# Nanobody swaps against a Burkholderia LuxR family protein

The target was a LuxR family bacterial regulatory protein from Burkholderia oklahomensis.

Target sequence: MQALSSAAAPEPAVTLSPRERQVLNRVVRGRTSARIAEWLHLSVETVETYRLRLMRKLGVGDITGLMRLASKEGMPDTGNG

Starting nanobody, numbered sequentially along the chain: QVQLQESGGGLVQPGGSLRLSCAASGLTIGLSIMSWYRQAPGKERELVATTTPGGTITQYADSVKGRFTISRDNAKNTVSLQMNSLKPEDTAVYYCNLLSLLGDPDVHYWGQGTQVTVSS

Modelled complex:
């Protein structure tokens, strides 16, 4: 039918921070922690901390499971990184 | 384009059960928070149940805990709501909602809704 860009609906308790979204977008495209750290100007340790938080928040136990959940269709274009 | 299609609504007696289903197209639901909302006449839309991409984290409205179960099947691109022990106050239009974790956090996709009526 259609998408509604309404913000009226109550939000679920699980949310991602903007930084978590940036990391997630690159992880699902197969970027290494080192490349993500370089692109986002973070330490590798910081990126690895975000990866653990993301997996916990998403309820996913490993990177293979995360990659399977991701769809190549509809992924936003990150340009590079 | 992303589309959500709900099904499974209908008329049921108090104490009965229904299973709602929501089929998504145009986007896989694997990295989406999937939710069911409902809106009764004259009331604001309320969150009923939600589930995370992995399916292990769920949230329910207090009024439905123990009676409703949300589940997702990422392979079939569907989310379901099993509704047991239905009461007249569960009467509402039920809407499927998708929030992509890879996209704009302010954009929710909604289905057209399916009517659930609990009446003797």
């Amino acid at each position: 039918m259609q998408a509604l860009s309404s913000a009226a609906a109550p939000e679920p308790a699980v949310t991602l921070s903007p930084r978590e979204r940036q990391v997630l977008n690159r992880v699902v495209r197969g970027r290494t922690s080192a490349r993500i750290a370089e692109w986002l100007h973070l330490s590798v340790e910081t990126v690895e901390t975000y990866r653990l938080r993301l997996m916990r928040k998403l309820g996913v136990g490993d990177i293979t499971g995360l990659m399977r959940l991701a769809s190549k269709e509809g992924m936003p274009d990150t340009g590079n990184g | 384009q992303v589309q959500l299609q709900e099904s499974g609504g209908g008329l049921v007696q108090p104490g009965g059960s229904l299973r709602l289903s929501c089929a998504a197209s145009g986007l896989t639901i694997g990295l989406s928070i999937m939710s069911w909302y409902r809106q009764a006449p004259g009331k604001e839309r309320e969150l009923v149940a939600t589930t995370t991409p992995g399916g292990t984290i769920t949230q329910y409205a207090d009024s439905v805990k123990g009676r409703f179960t949300i589940s997702r099947d990422n392979a079939k691109n569907t989310v379901s709501l099993q509704m047991n022990s239905l009461k007249p106050e569960d009467t509402a239009v039920y809407y499927c909602n998708l929030l992509s974790l890879l996209g704009d956090p302010d954009v929710h996709y909604w289905g057209q809704g399916t009517q659930v009526t609990v009446s003797s």

All structures and effects on binding described here came from computational prediction, not from laboratory measurement.

## Trial 1: G to P at position 30

Following this CDR1 swap, the binder was predicted to bind less tightly, and the starting design remained the incumbent. Binder G30 had only grazed target L69, and the variant could not be placed reliably. Proline restricts the backbone, so the loop may have needed glycine's freedom.

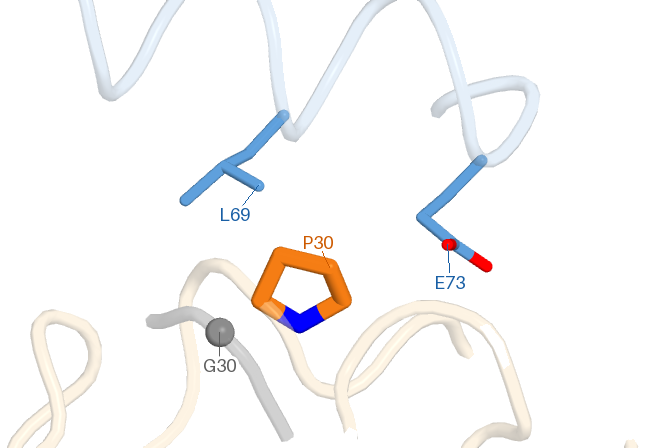
G to P at position 30 near target L69 and E73, with the old side chain gray, the new one orange and target residues blue. Throughout, dashed lines are the polar contacts of just the one model drawn; only those that persist from model to model count as bonds in the text.

## Trial 2: G to E at position 30, S to R at 100, L to V at 102, Y to V at 109

The four-swap variant showed poorer predicted binding and was dropped. In the incumbent, binder S100 hydrogen-bonded through its backbone to target R21, and binder L102 lay against target L24, N25, V28 and P76. Arginine might have repelled R21, and valine has less reach, but the uncertain pose left the cause open.

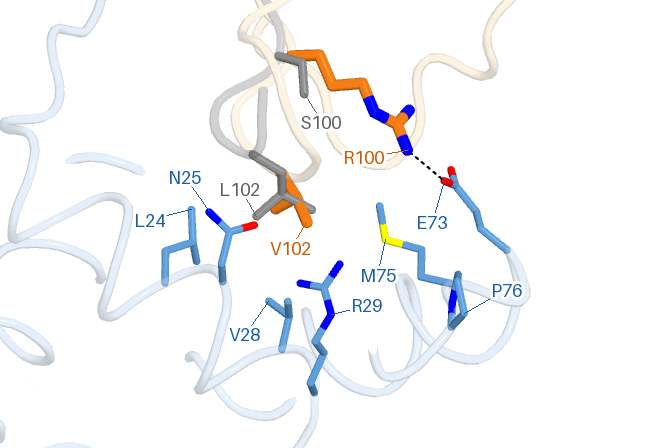
L to V at position 102 and S to R at 100, with target L24, N25, V28 and P76.

## Trial 3: Y to M at position 109

For methionine at 109, predicted binding was lower, so tyrosine stayed. Binder Y109, in CDR3, had rested against target A3. No dependable pose emerged, though a flexible chain may have been a poor substitute for the flat ring.

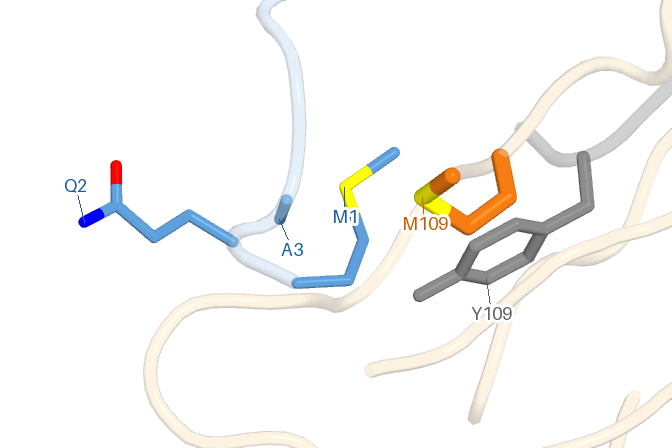
Y to M at position 109, with target M1, Q2 and A3.

## Trial 4: G to M at position 30, I to Y at 33, T to I at 50, T to I at 52

Following these swaps, the binder was expected to bind far less tightly, and the incumbent stood. Binder I33, T50 and T52 had together covered target P12, V14 and L58. Every replacement added bulk, which suggested crowding, but the variant had no trustworthy placement to confirm it.

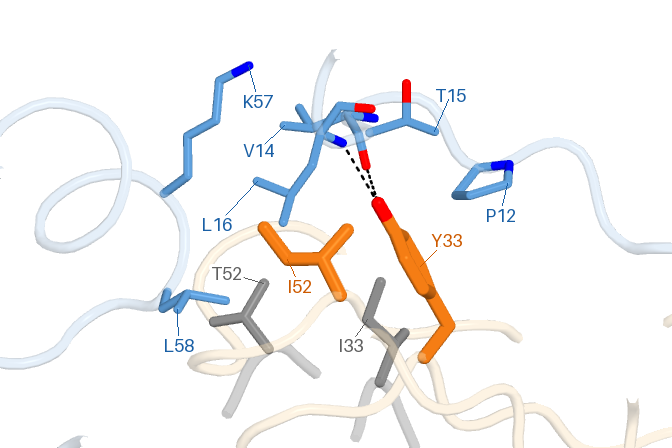
I to Y at position 33 and T to I at 52, with target P12, V14 and L58.

## Trial 5: L to M at position 101

The methionine variant showed essentially unchanged predicted binding and was not adopted. Like leucine, binder M101 nestled against target L16 and L58, although the backbone hydrogen bond to target R21 disappeared. This greasy patch apparently accepted another nonpolar side chain of similar size.

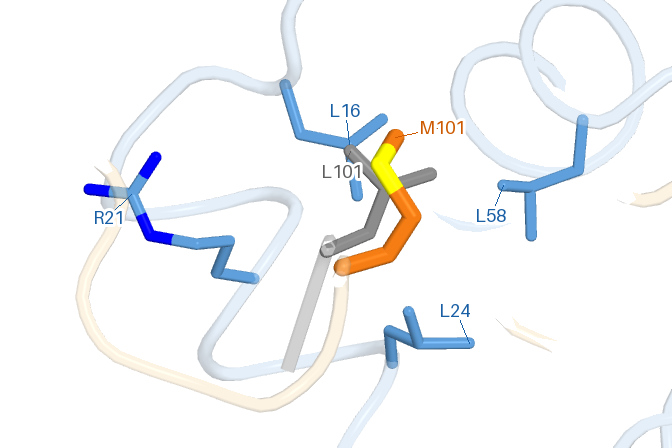
L to M at position 101, with target L16, R21, L24 and L58.

## Trial 6: P to Y at position 53

For tyrosine at 53, computed binding was lower, and proline was retained. Binder P53, in CDR2, had sat against target L58, whereas the variant's position was uncertain. The compact, rigid proline may have helped shape this turn.

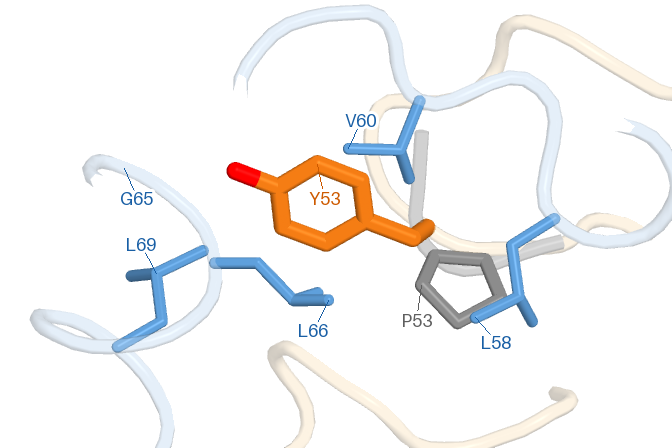
P to Y at position 53, with target L58, V60, G65 and L69.

## Trial 7: Y to L at position 109

Following this swap, the binder was predicted to hold the target less tightly, and the incumbent stayed. No reliable pose showed whether leucine preserved the contact with target A3. Together with the methionine result, this suggested that hydrophobicity alone could not replace binder Y109.

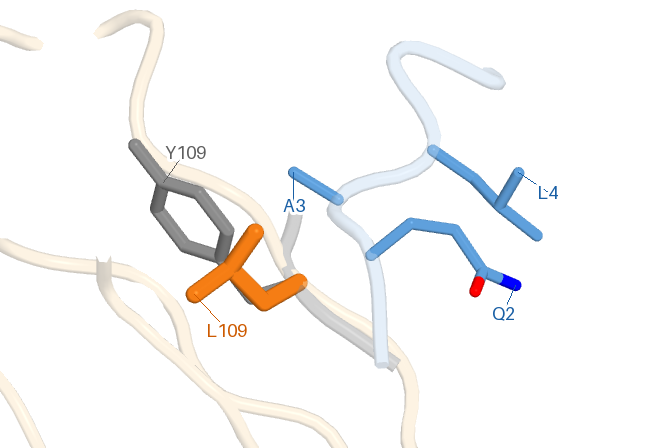
Y to L at position 109, with the variant laid onto the earlier pose beside target Q2, A3 and L4.

## Trial 8: Q to V at position 59

The valine variant showed poorer modelled binding and was set aside. Binder Q59 had hydrogen-bonded to the backbone of target A13. Valine's side chain cannot do that, a plausible explanation even though the new pose was unresolved.

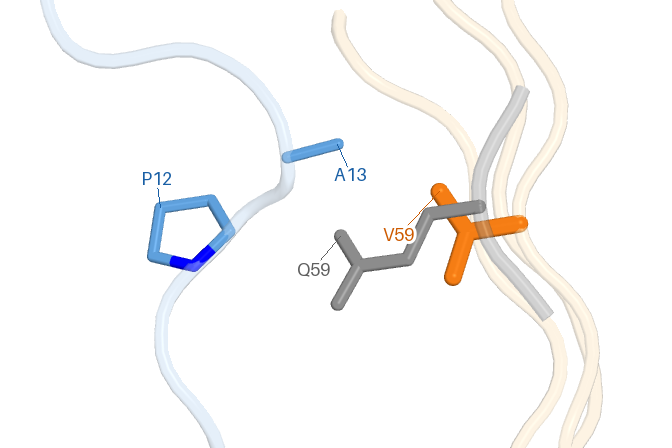
Q to V at position 59, with target P12 and A13.

## Trial 9: G to R at position 30, L to Y at 31, S to I at 100, L to T at 102

For this combination, predicted binding was much lower, and none of it was kept. It replaced binder L31, which had leaned on target L69 and A70, and put a small polar residue where binder L102 had met a largely nonpolar surface. With no credible pose, the loss could not be assigned to any one swap.

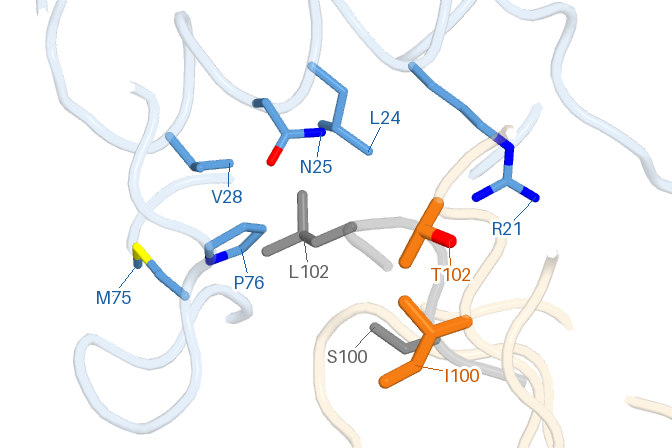
L to T at position 102 and S to I at 100, with the variant laid onto the earlier pose beside target R21, L24, N25 and V28.

## Trial 10: I to W at position 33

Following this swap, the binder was expected to bind less tightly, so isoleucine stayed. Binder I33 had fitted against target P12 and V14. The variant could not be positioned with confidence, but tryptophan was plausibly too large, as tyrosine may have been earlier.

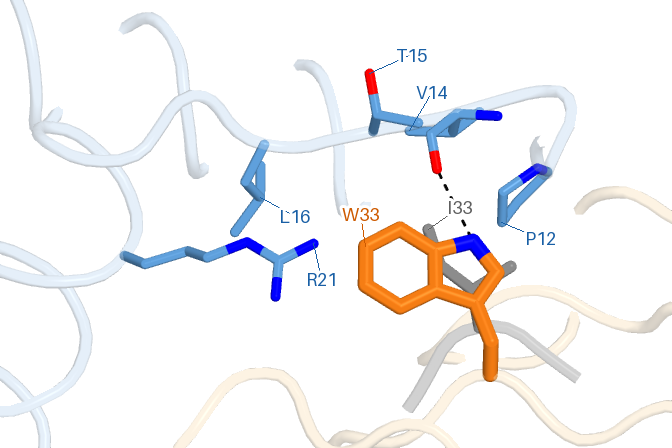
I to W at position 33, with target P12, V14, T15 and L16.

## Trial 11: S to D at position 100, L to H at 102, G to W at 103, H to F at 108

This CDR3 variant showed far poorer predicted binding and was discarded. Binder S100 and G103 had made backbone hydrogen bonds to target R21, and binder H108 had bonded to target E11. Phenylalanine lacks histidine's polar atoms, and tryptophan could have distorted the loop, but no firm pose supported either idea.

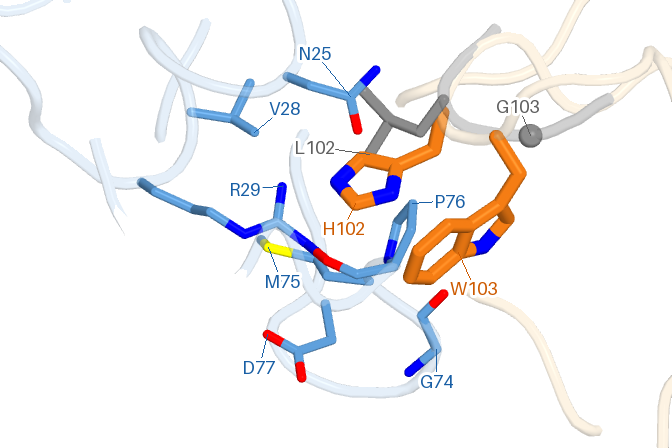
L to H at position 102 and G to W at 103, with the variant laid onto the earlier pose beside target N25, V28 and P76.

## Trial 12: P to S at position 105

For serine at 105, predicted binding was higher, and the variant became the incumbent. Binder P105 had simply rested against target R21, whereas S105 hydrogen-bonded to it through the backbone.

Binder L101 gained contact with target L24 and a backbone hydrogen bond to target N25. Binder L102 left target L24, N25 and V28, and its backbone bonded to R21. Removing proline's constraint probably let CDR3 settle differently.

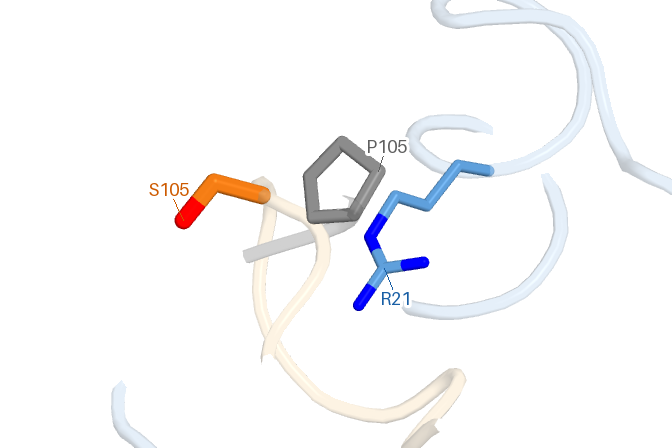
P to S at position 105 beside target R21, with the old binder laid onto the new pose.

## Trial 13: G to A at position 54, I to L at 57, L to K at 101, S to Y at 105

Following these swaps, the binder was predicted to bind far less tightly, and the S105 incumbent stood. Binder G54 had shared a backbone hydrogen bond with target L58, and binder L101 had lain among target L16, L24 and L58. Lysine's charge would suit those leucines poorly, but it was not tested alone and the pose was unreliable.

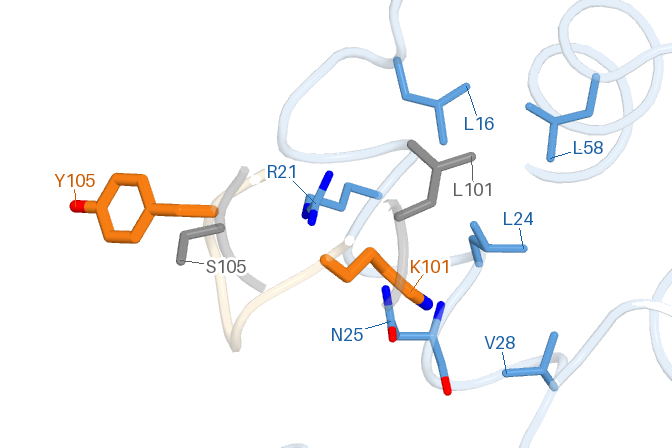
L to K at position 101 and S to Y at 105, with the variant laid onto the earlier pose beside target L16, R21, L24 and L58.

## Trial 14: I to V at position 33, G to M at 54, L to F at 102, S to D at 105

The variant showed roughly unchanged computed binding and was not carried forward. Binder V33 still touched target V14, and binder D105 kept the backbone bond to target R21. Binder M54 traded its bond with target L58 for contact with target V60 and G65, while binder F102 additionally reached target A70 and M75. Binder L31 lost target L69, so gains and losses may have cancelled.

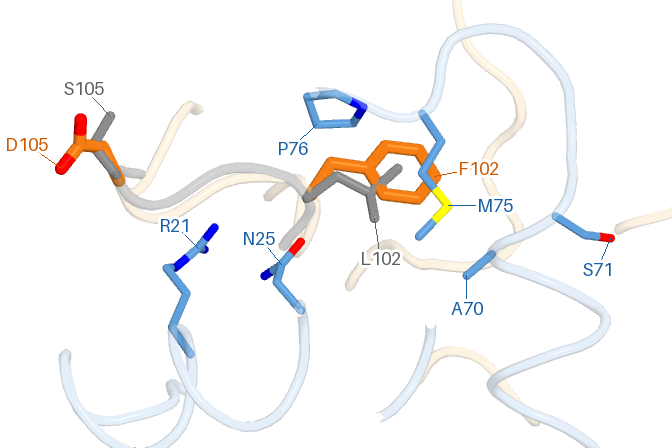
L to F at position 102 and S to D at 105, with target R21, A70, M75 and P76.

## Trial 15: P to Y at position 53, L to Y at 101, S to A at 105, Y to S at 109

For this set, predicted binding was far lower, and the incumbent stayed. Binder Y53 reached target V60, G65 and L69, and binder Y101 hydrogen-bonded to the backbone of target V14 and L16. However, the pose shifted: binder A105 no longer engaged target R21, and binder Y37 lost its contact with target A9 and its bond to target P10. The new contacts seemingly came at the expense of the existing fit. Binder position 109 had no consistent contact before or after.

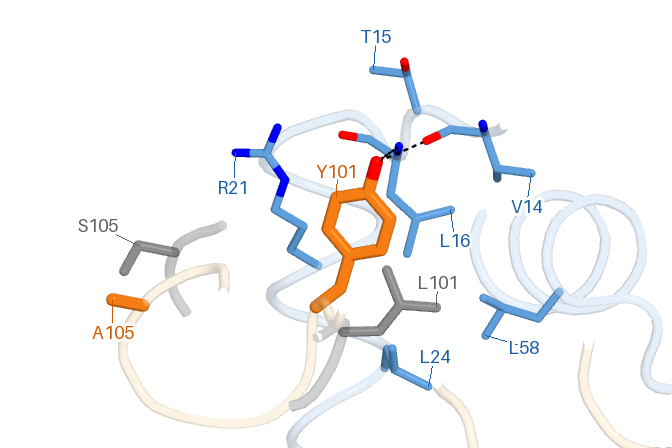
L to Y at position 101 and S to A at 105, with target V14, T15, L16 and R21.

## Trial 16: T to S at position 28, I to P at 57, L to F at 101, D to N at 106

Following these swaps, the binder was predicted to bind more tightly, and all four entered the incumbent. Binder F101 kept contact with target L16 and L58, along with the backbone bond to target N25. Binder D106 had formed a salt bridge with target R21, whereas N106 hydrogen-bonded to target T15, R21 and the L16 backbone. An amide can both donate and accept hydrogen bonds, which may have suited this polar spot.

Binder S28 brushed target K72, and binder P57 gave up contact with target G59. No swap could be credited individually.

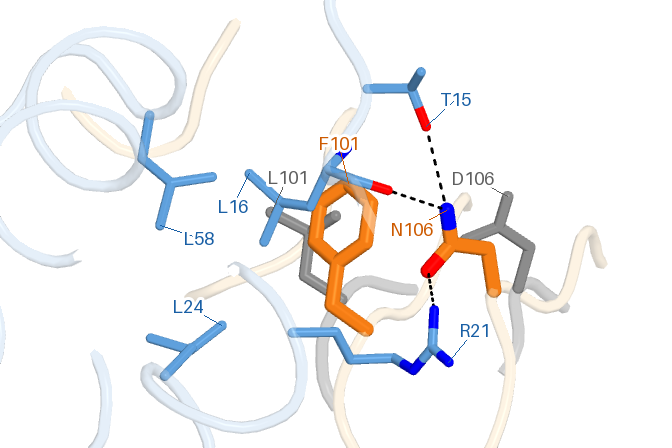
L to F at position 101 and D to N at 106, with target T15, L16, R21 and L58.

## Trial 17: S to D at position 105

The aspartate variant showed about the same predicted binding, so serine stayed. In this background, either residue only skimmed target R21, and the added charge formed no salt bridge. New backbone bonds, from binder G30 to target E73 and binder G103 to target N25, brought no clear benefit.

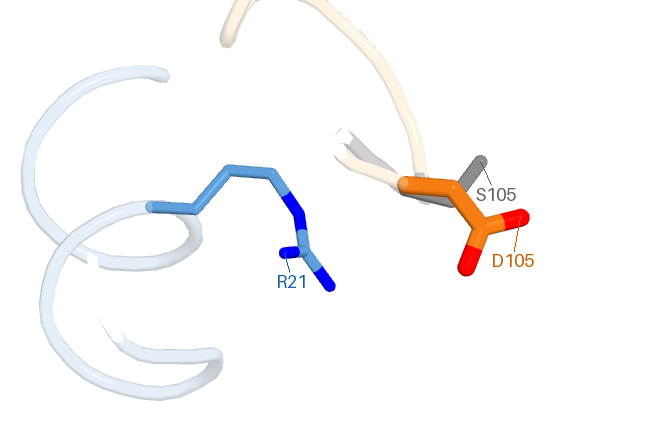
S to D at position 105, with target R21.

## Trial 18: T to N at position 52

For asparagine at 52, predicted binding was higher, giving a new incumbent. Binder N52 stayed against target L58 but lost threonine's hydrogen bond to that residue's backbone, so local contacts did not explain the gain. In CDR1, binder G30 and L31 gained backbone bonds to target E73, and L31 also settled against it. The benefit may therefore have been indirect.

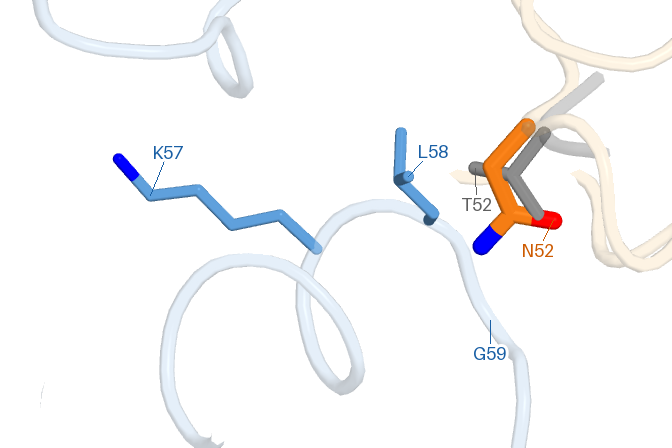
T to N at position 52, with target K57, L58 and G59.

## Trial 19: S to D at position 28, S to F at 35, F to Y at 101, G to D at 103

Following these swaps, the binder was expected to bind far less tightly, and the incumbent was kept. Binder D103 gained a salt bridge with target R21, and binder Y101 bonded to the target L16 backbone but lost its bond to target N25. Binder F35 made only glancing contact with target T15.

Binder D28 lost serine's bond to the target K72 backbone and brought negative charge close to target E73, while binder G30 and L31 lost their hold on E73. Repulsion was a plausible cause, though not an isolated one.

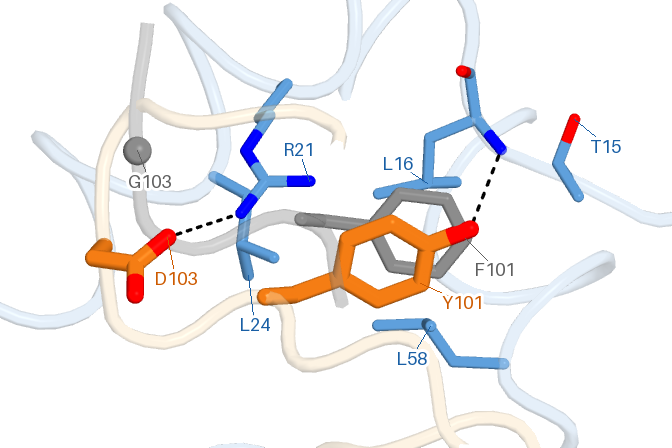
F to Y at position 101 and G to D at 103, with target T15, L16, R21 and L58.

## The final design

The best design came from trial 18 and differed from the start by S28, N52, P57, F101, S105 and N106. It was predicted to bind far better than the starting nanobody, with a confidently modelled interface.

Final sequence: QVQLQESGGGLVQPGGSLRLSCAASGLSIGLSIMSWYRQAPGKERELVATTNPGGTPTQYADSVKGRFTISRDNAKNTVSLQMNSLKPEDTAVYYCNLLSFLGDSNVHYWGQGTQVTVSS

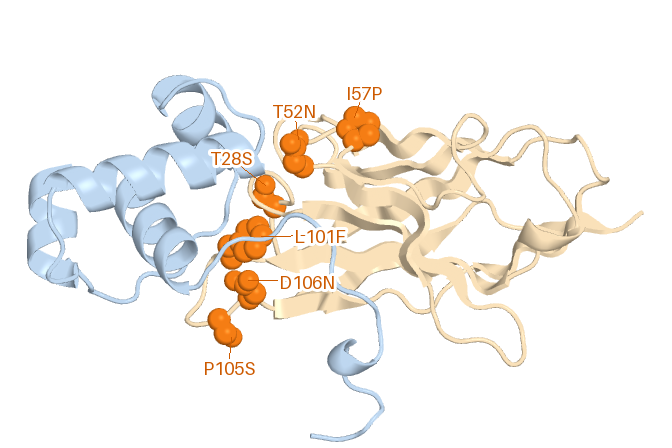
The final complex, with the target pale blue, the binder pale orange and side chains that differ from the start as orange spheres.

## What this target wanted

In CDR3, the predictions favored a nonpolar side chain at binder 101 against target L16 and L58. Leucine, methionine and phenylalanine were all accommodated, while lysine and tyrosine appeared only in much poorer combinations. Target R21 was held by the backbone of binder G103 and D104 and by the amide of N106. Serine beat proline at binder 105, and aspartate added nothing there.

In CDR1, the favored design used a small neutral S28, a flexible G30 and a hydrophobic L31 along target L69 to E73. In CDR2, binder N52, P53 and G54 met target L58, and Q59 supplied a polar link to the target A13 backbone. Binder Y37, H108 and W110 held the target's N-terminal stretch, with the aromatic rings of Y37 and W110 against target A9 and H108 bonded to target E11.

The predictions disfavored proline at binder 30, tryptophan at 33, tyrosine at 53, valine at 59 and, in the starting background, methionine or leucine at 109. More tentatively, they argued against negative charge near target E73 and against new contacts that displaced established ones.